# Designing a minibinder against a putative quinol monooxygenase

The target is a putative quinol monooxygenase from Pseudonocardiaceae.

Target sequence: MLIIAGHVNLQPDQRDDYLAAFADLVRRARRAPGCLDVAVTADVLDPGRVYMYERWESWTHLSAWREVASAPDVDIEVTDADIAMWDAEGQRSPFDQAPPEPDAR

Starting binder: QFFPLSSEAKILFYMGGDAYVYEQAAKVLEENPEGRSEIIRRMKNLLERVNEELEKMERSEDSEERRKAFRRAKKLLRELKEAYQEYKRQQ

All structures and binding effects here are computed, and only experiments could confirm them.

## 1. K81F and K88V

The predicted effect of K81F with K88V is negative. In the starting binder, K81 hydrogen-bonds to the backbone of target R66 and A69, and K88 forms a salt bridge with target E67. Neither hydrophobic replacement can do this, and the variant cannot be placed reliably on the target.

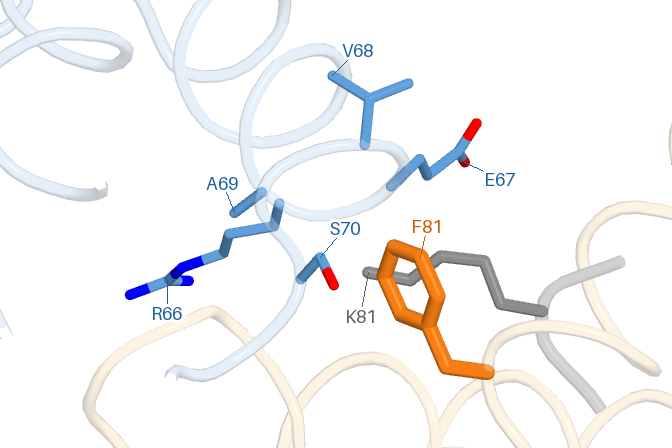
K81F near target R66 to S70, with the old side chain gray, the new one orange and target residues blue. Each close-up shows one of several predicted models, with close polar atoms joined by dashes; a bond that most other predictions lack is treated as absent in the text.

## 2. G16V and K81D

Together, G16V and K81D underperform in silico. Binder loop residue G16 shares a backbone hydrogen bond with target S70, which branched valine may crowd. Aspartate at 81 would put negative charge near target E67. The binding mode becomes uncertain, so both explanations are tentative.

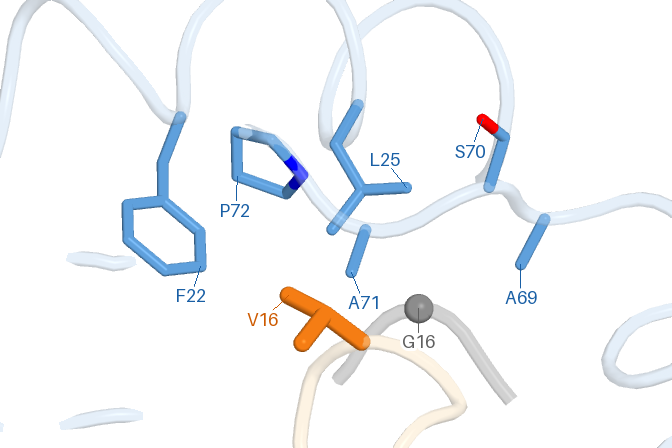
G16V beside target F22, L25 and A69 to P72.

## 3. M15N and D18H

M15N with D18H is expected to hurt. Binder M15 rests on target F22 and L25, while D18 only grazes target A69 and A71. Polar asparagine plausibly suits that hydrophobic patch poorly, but no dependable complex emerges, and histidine may share the blame.

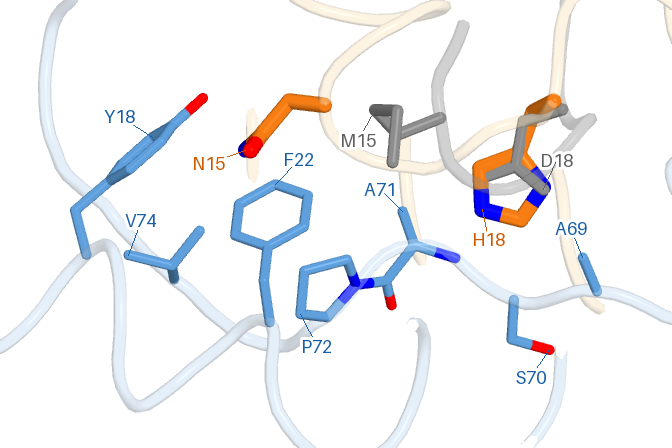
M15N and D18H laid onto the earlier pose, near target Y18, F22 and A69 to P72.

## 4. G17N and K74E

For G17N plus K74E, the predicted effect is negative. Binder G17 lies lightly against target R66 and A69. K74 bonds to the backbone of target P72 and pairs with D73, which glutamate would likely repel. The model finds no convincing arrangement, and the starting binder remains the working design.

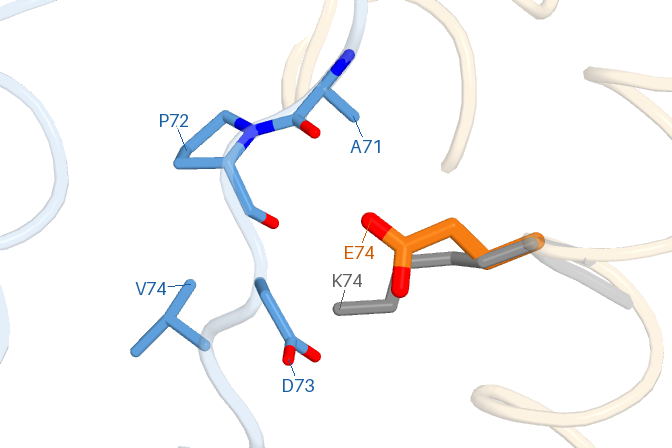
K74E laid onto the earlier pose, near target A71 to V74.

## 5. Y14P

Y14P is expected to help and is carried forward. Tyrosine in this binder loop touches target I4, M52 and I83, whereas proline keeps only M52. Nearby, binder I11, L12 and M15 gain packing on target D80, E77 and V40, respectively, although M15 loses L25. Proline's rigid ring may shape the loop so that its neighbors sit better.

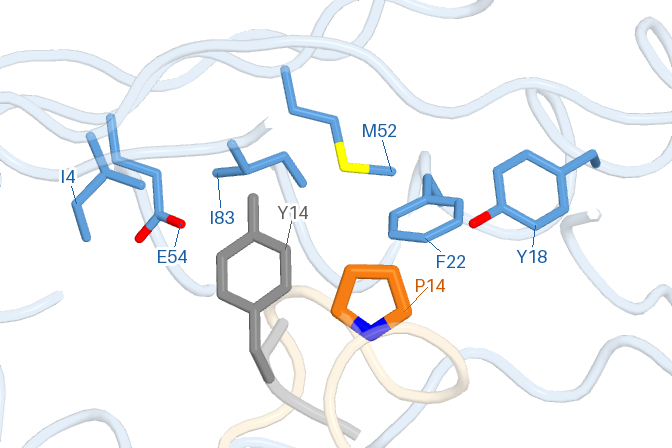
Y14P among target I4, Y18, F22, M52, E54 and I83.

## 6. D18V

D18V outperforms the working design in silico and replaces it. Both side chains merely brush target A71, so local contacts do not explain the gain. Elsewhere, binder Y20 gains a hydrogen bond to target E67 and M15 recovers target L25, while binder R67 loses its salt bridge to target D75.

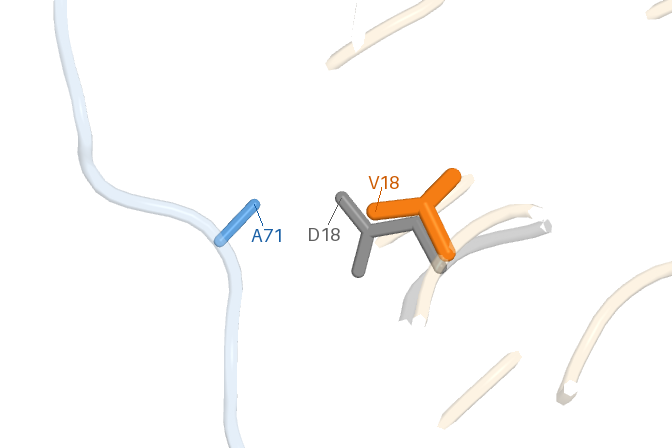
D18V next to target A71.

## 7. G16T

The predicted effect of G16T is strongly negative. Glycine makes only glancing contacts, while threonine presses on target F22, A71 and P72. More contact need not mean a better fit: like valine in round 2, threonine branches close to the backbone and may be too bulky for this loop.

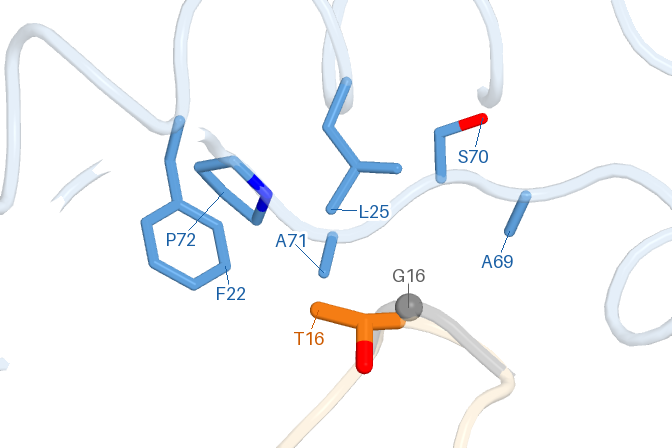
G16T between target F22, L25 and A69 to P72.

## 8. K74R and K81R

The pair K74R and K81R is expected to help, and both are kept. On the binder's fourth helix, R74 retains lysine's salt bridges to target D73 and D75 and adds packing on V74 and D75. R81 bonds to the backbone of target R66 and E67, where lysine bonded to V68 and S70. Arginine preserves the charge while offering more hydrogen-bond donors, which may benefit either site.

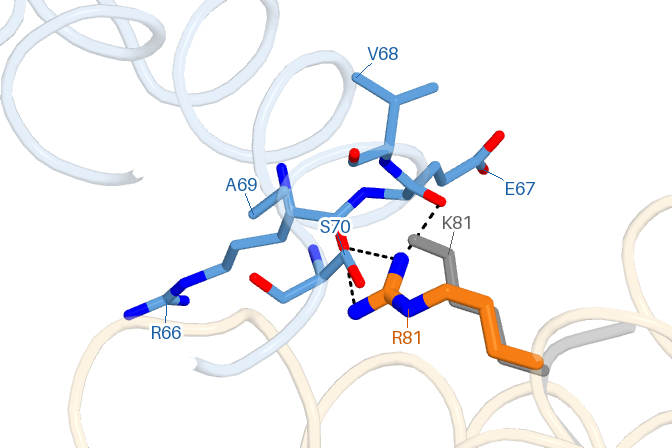
K81R against target R66 to S70.

## 9. L12Q and M15L

L12Q with M15L is neutral in silico, so neither is adopted. Binder Q12 keeps leucine's contact with target E77 and adds a hydrogen bond to the V78 backbone. L15 holds target F22, M52 and E54 and trades V40 for L25. Binder R66 also loses packing on target E77, so gains and losses may cancel.

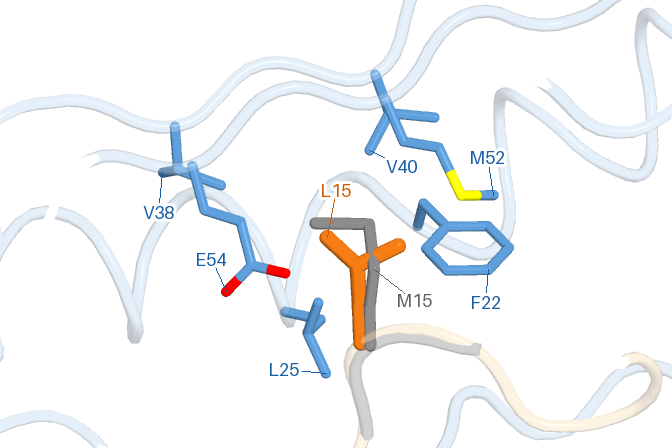
M15L among target F22, L25, V38, V40, M52 and E54.

## 10. L12Q and V18E

With L12Q and V18E, the predicted effect is positive, and both enter the working design. Binder Q12 packs on target V78 and bonds to its backbone. E18, at the start of the second helix, lies against target S70 and A71 and bonds to the A71 backbone, a residue valine scarcely reached. These bonds may outweigh those lost at binder G16 and Y20, though neither mutation is tested alone.

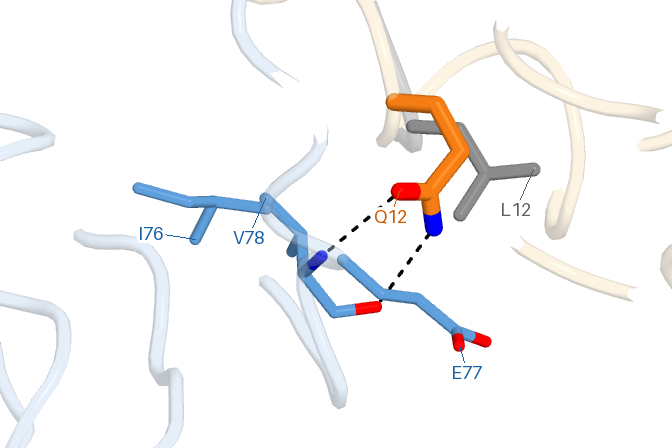
L12Q beside target I76, E77 and V78.

## 11. G17A

G17A underperforms in silico. Binder G17 now shares a backbone hydrogen bond with target A69, and alanine replaces it with packing on target R66 and A69. Binder P14 also shifts off target V8 and M52. Even a methyl group seems to obstruct the close approach of the two backbones.

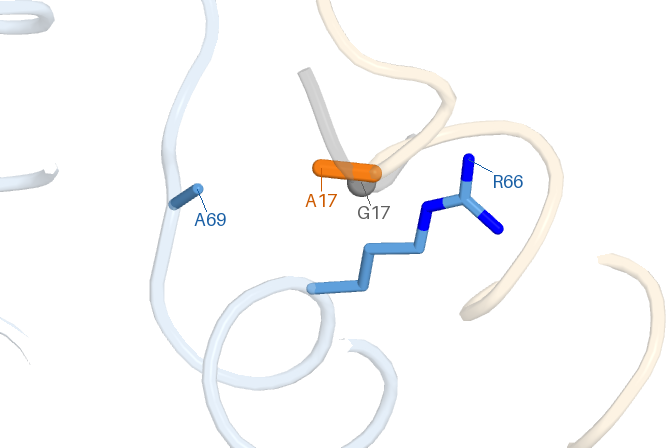
G17A facing target R66 and A69.

## 12. Y20F and R81K

Combining Y20F with R81K is expected to hurt. Binder F20 lies on target S63, R66 and E67 just as tyrosine does. K81 bonds to target V68 and S70 but gives up arginine's bonds to the backbone of R66, E67 and A69. That thinner network is a likely cause, although the missing tyrosine hydroxyl could also matter.

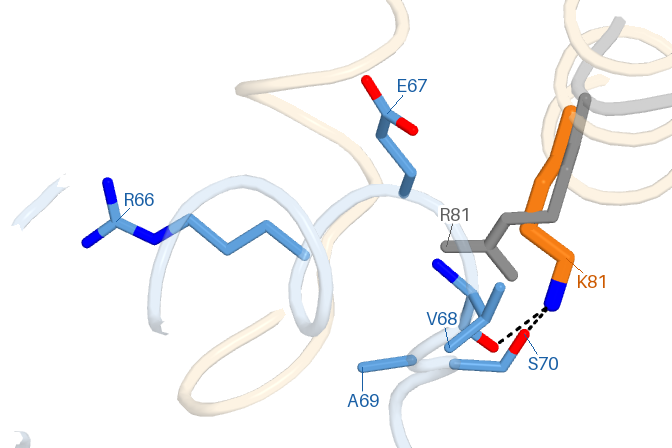
R81K alongside target R66 to S70.

## 13. Q12M and R78A

Q12M and R78A have a negative predicted effect. Methionine packs on target E77 and V78 but lacks glutamine's bond to the V78 backbone. Binder R78 only skims target D73, and alanine makes no lasting contact. Losing either the bond or a positive charge near an acidic loop could account for the decline.

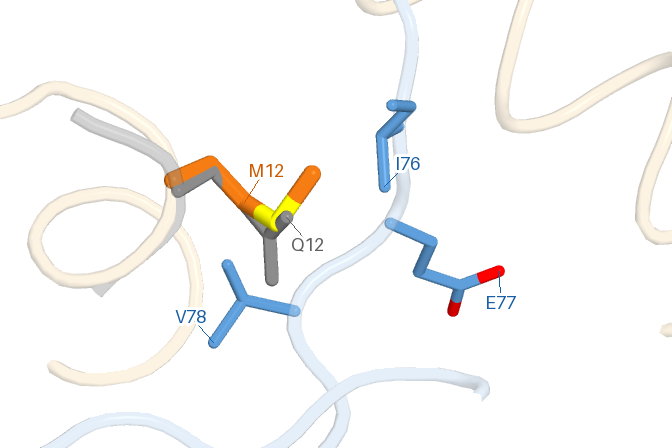
Q12M near target I76, E77 and V78.

## 14. M15L

M15L alone is expected to make no real difference, and methionine stays. Leucine retains target F22, M52 and E54 while dropping V40. As round 9 suggested, this site seems to accept either medium-sized hydrophobic side chain.

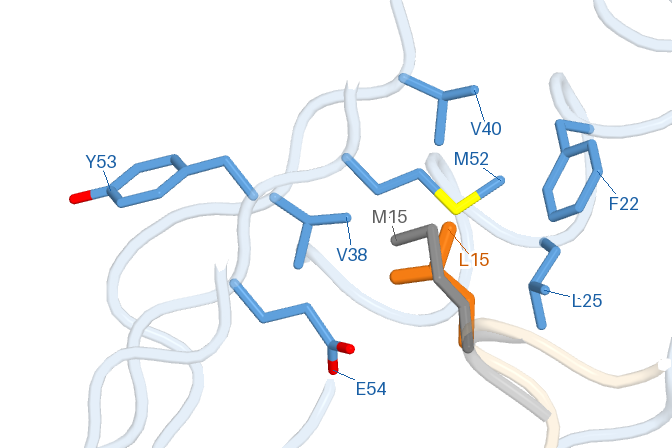
M15L surrounded by target F22, L25, V38, V40 and M52 to E54.

## 15. R66A and R81L

R66A with R81L underperforms by a wide margin in silico. Alanine removes the salt bridge from binder R66 to target E77. L81 touches target V68 and S70 but makes none of arginine's hydrogen bonds, and binder R74 loses target D73. Packing apparently cannot replace this set of polar anchors.

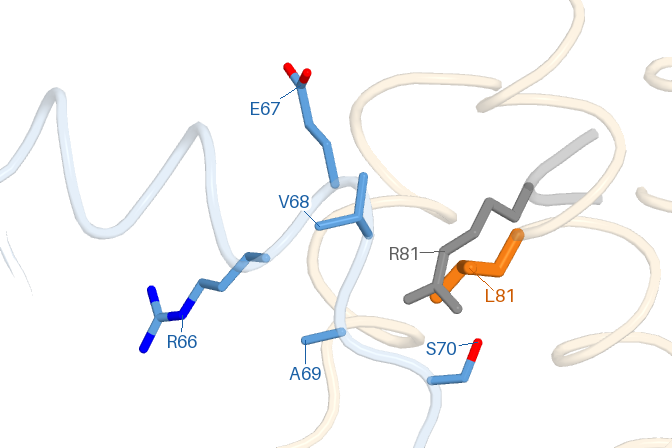
R81L next to target R66 to S70.

## 16. Y20S and R81W

Y20S plus R81W is expected to hurt badly. Serine removes the binder ring that covers target S63, R66 and E67, and tryptophan is unlikely to reproduce arginine's hydrogen-bond network. Both affect the same end of a target helix, but without a trustworthy modelled complex their roles remain unclear.

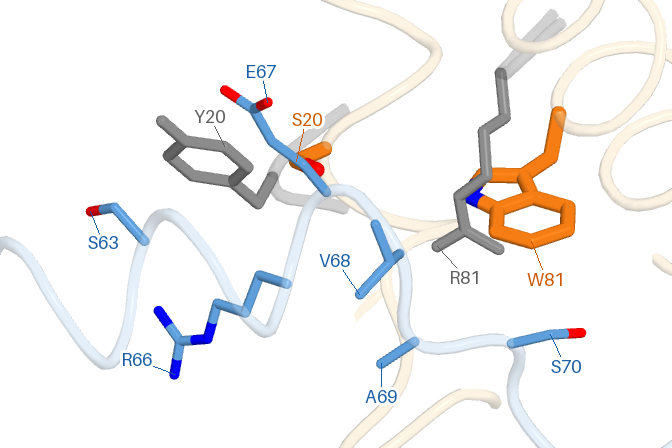
R81W and Y20S near target S63 and R66 to S70.

## 17. M15Y

For M15Y, the predicted effect is negative. Tyrosine gains target L25 and a hydrogen bond with target R66, but leaves M52. Binder G17 loses its backbone bond to target A69, and binder V21 comes off target E67. The large ring may displace the neighboring backbone in a way that leucine does not.

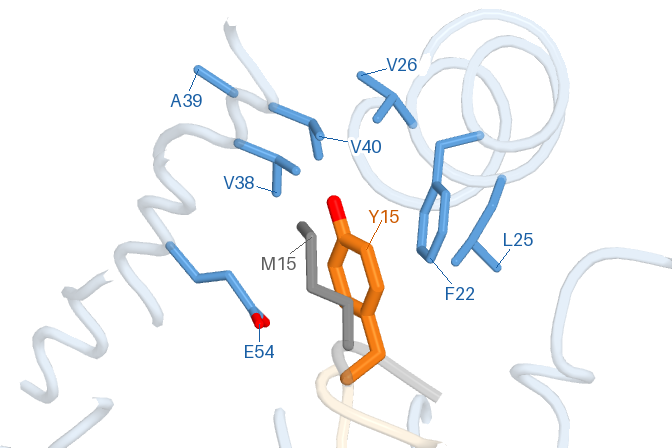
M15Y among target F22, L25, V26, V38 to V40 and E54.

## 18. Y22F and F70L

Y22F with F70L outperforms in silico, and both are kept. Binder position 22 has no steady contact with the target either way. F70 only grazes target V74 and I76, whereas L70 packs on E77. Binder R74 exchanges its salt bridges for a bond to the target I76 backbone, and binder R78 takes over pairing with target D73. Smaller leucine may let the fourth helix settle differently, though Y22F could contribute indirectly.

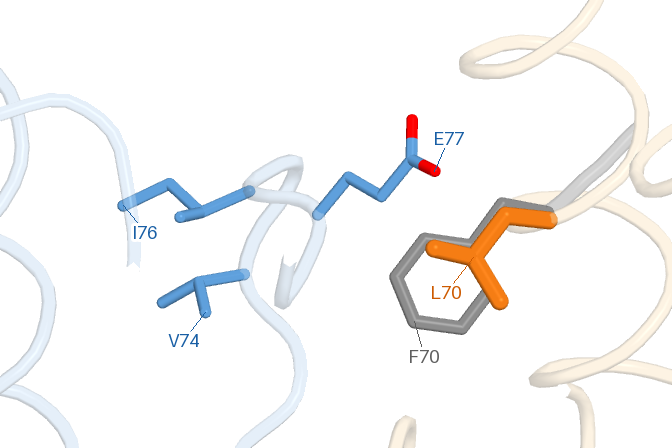
F70L beside target V74, I76 and E77.

## What this target wants from a binder

The best design comes from round 18 and carries L12Q, Y14P, D18E, Y22F, F70L, K74R and K81R. It far outperforms the starting binder in silico, and its interface is modelled with confidence.

Final binder: QFFPLSSEAKIQFPMGGEAYVFEQAAKVLEENPEGRSEIIRRMKNLLERVNEELEKMERSEDSEERRKALRRARKLLRELREAYQEYKRQQ

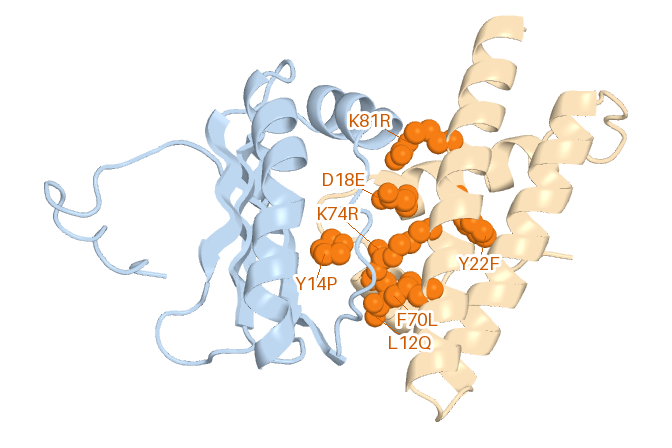
The final complex, with the target pale blue, the binder pale orange and side chains that differ from the start as orange spheres.

The predictions favor a compact hydrophobic binder loop, with proline at 14 against target V8 and M52, and methionine or leucine at 15 against target F22 and M52. Binder positions 16 and 17 do best as glycine. On either side, binder Q12 and E18 bond to the backbone of target V78 and A71, while I11 packs on target V78, D80 and A81, and Y20 covers target S63, R66 and E67.

Along the binder's fourth helix, the predictions favor long, positively charged side chains. R66, R67, R71, R78 and K88 pair with the target's acidic E77, D75, D73 and E67, with L70 packing among them. Binder R74 and R81 supply hydrogen bonds to the target backbone.

The changes to avoid on the binder are added bulk at 16 or 17 and an aromatic ring at 15. Evidence from paired mutations also argues against a small polar residue at 15 or 20, an acid at 74, and acidic or hydrophobic residues at 81.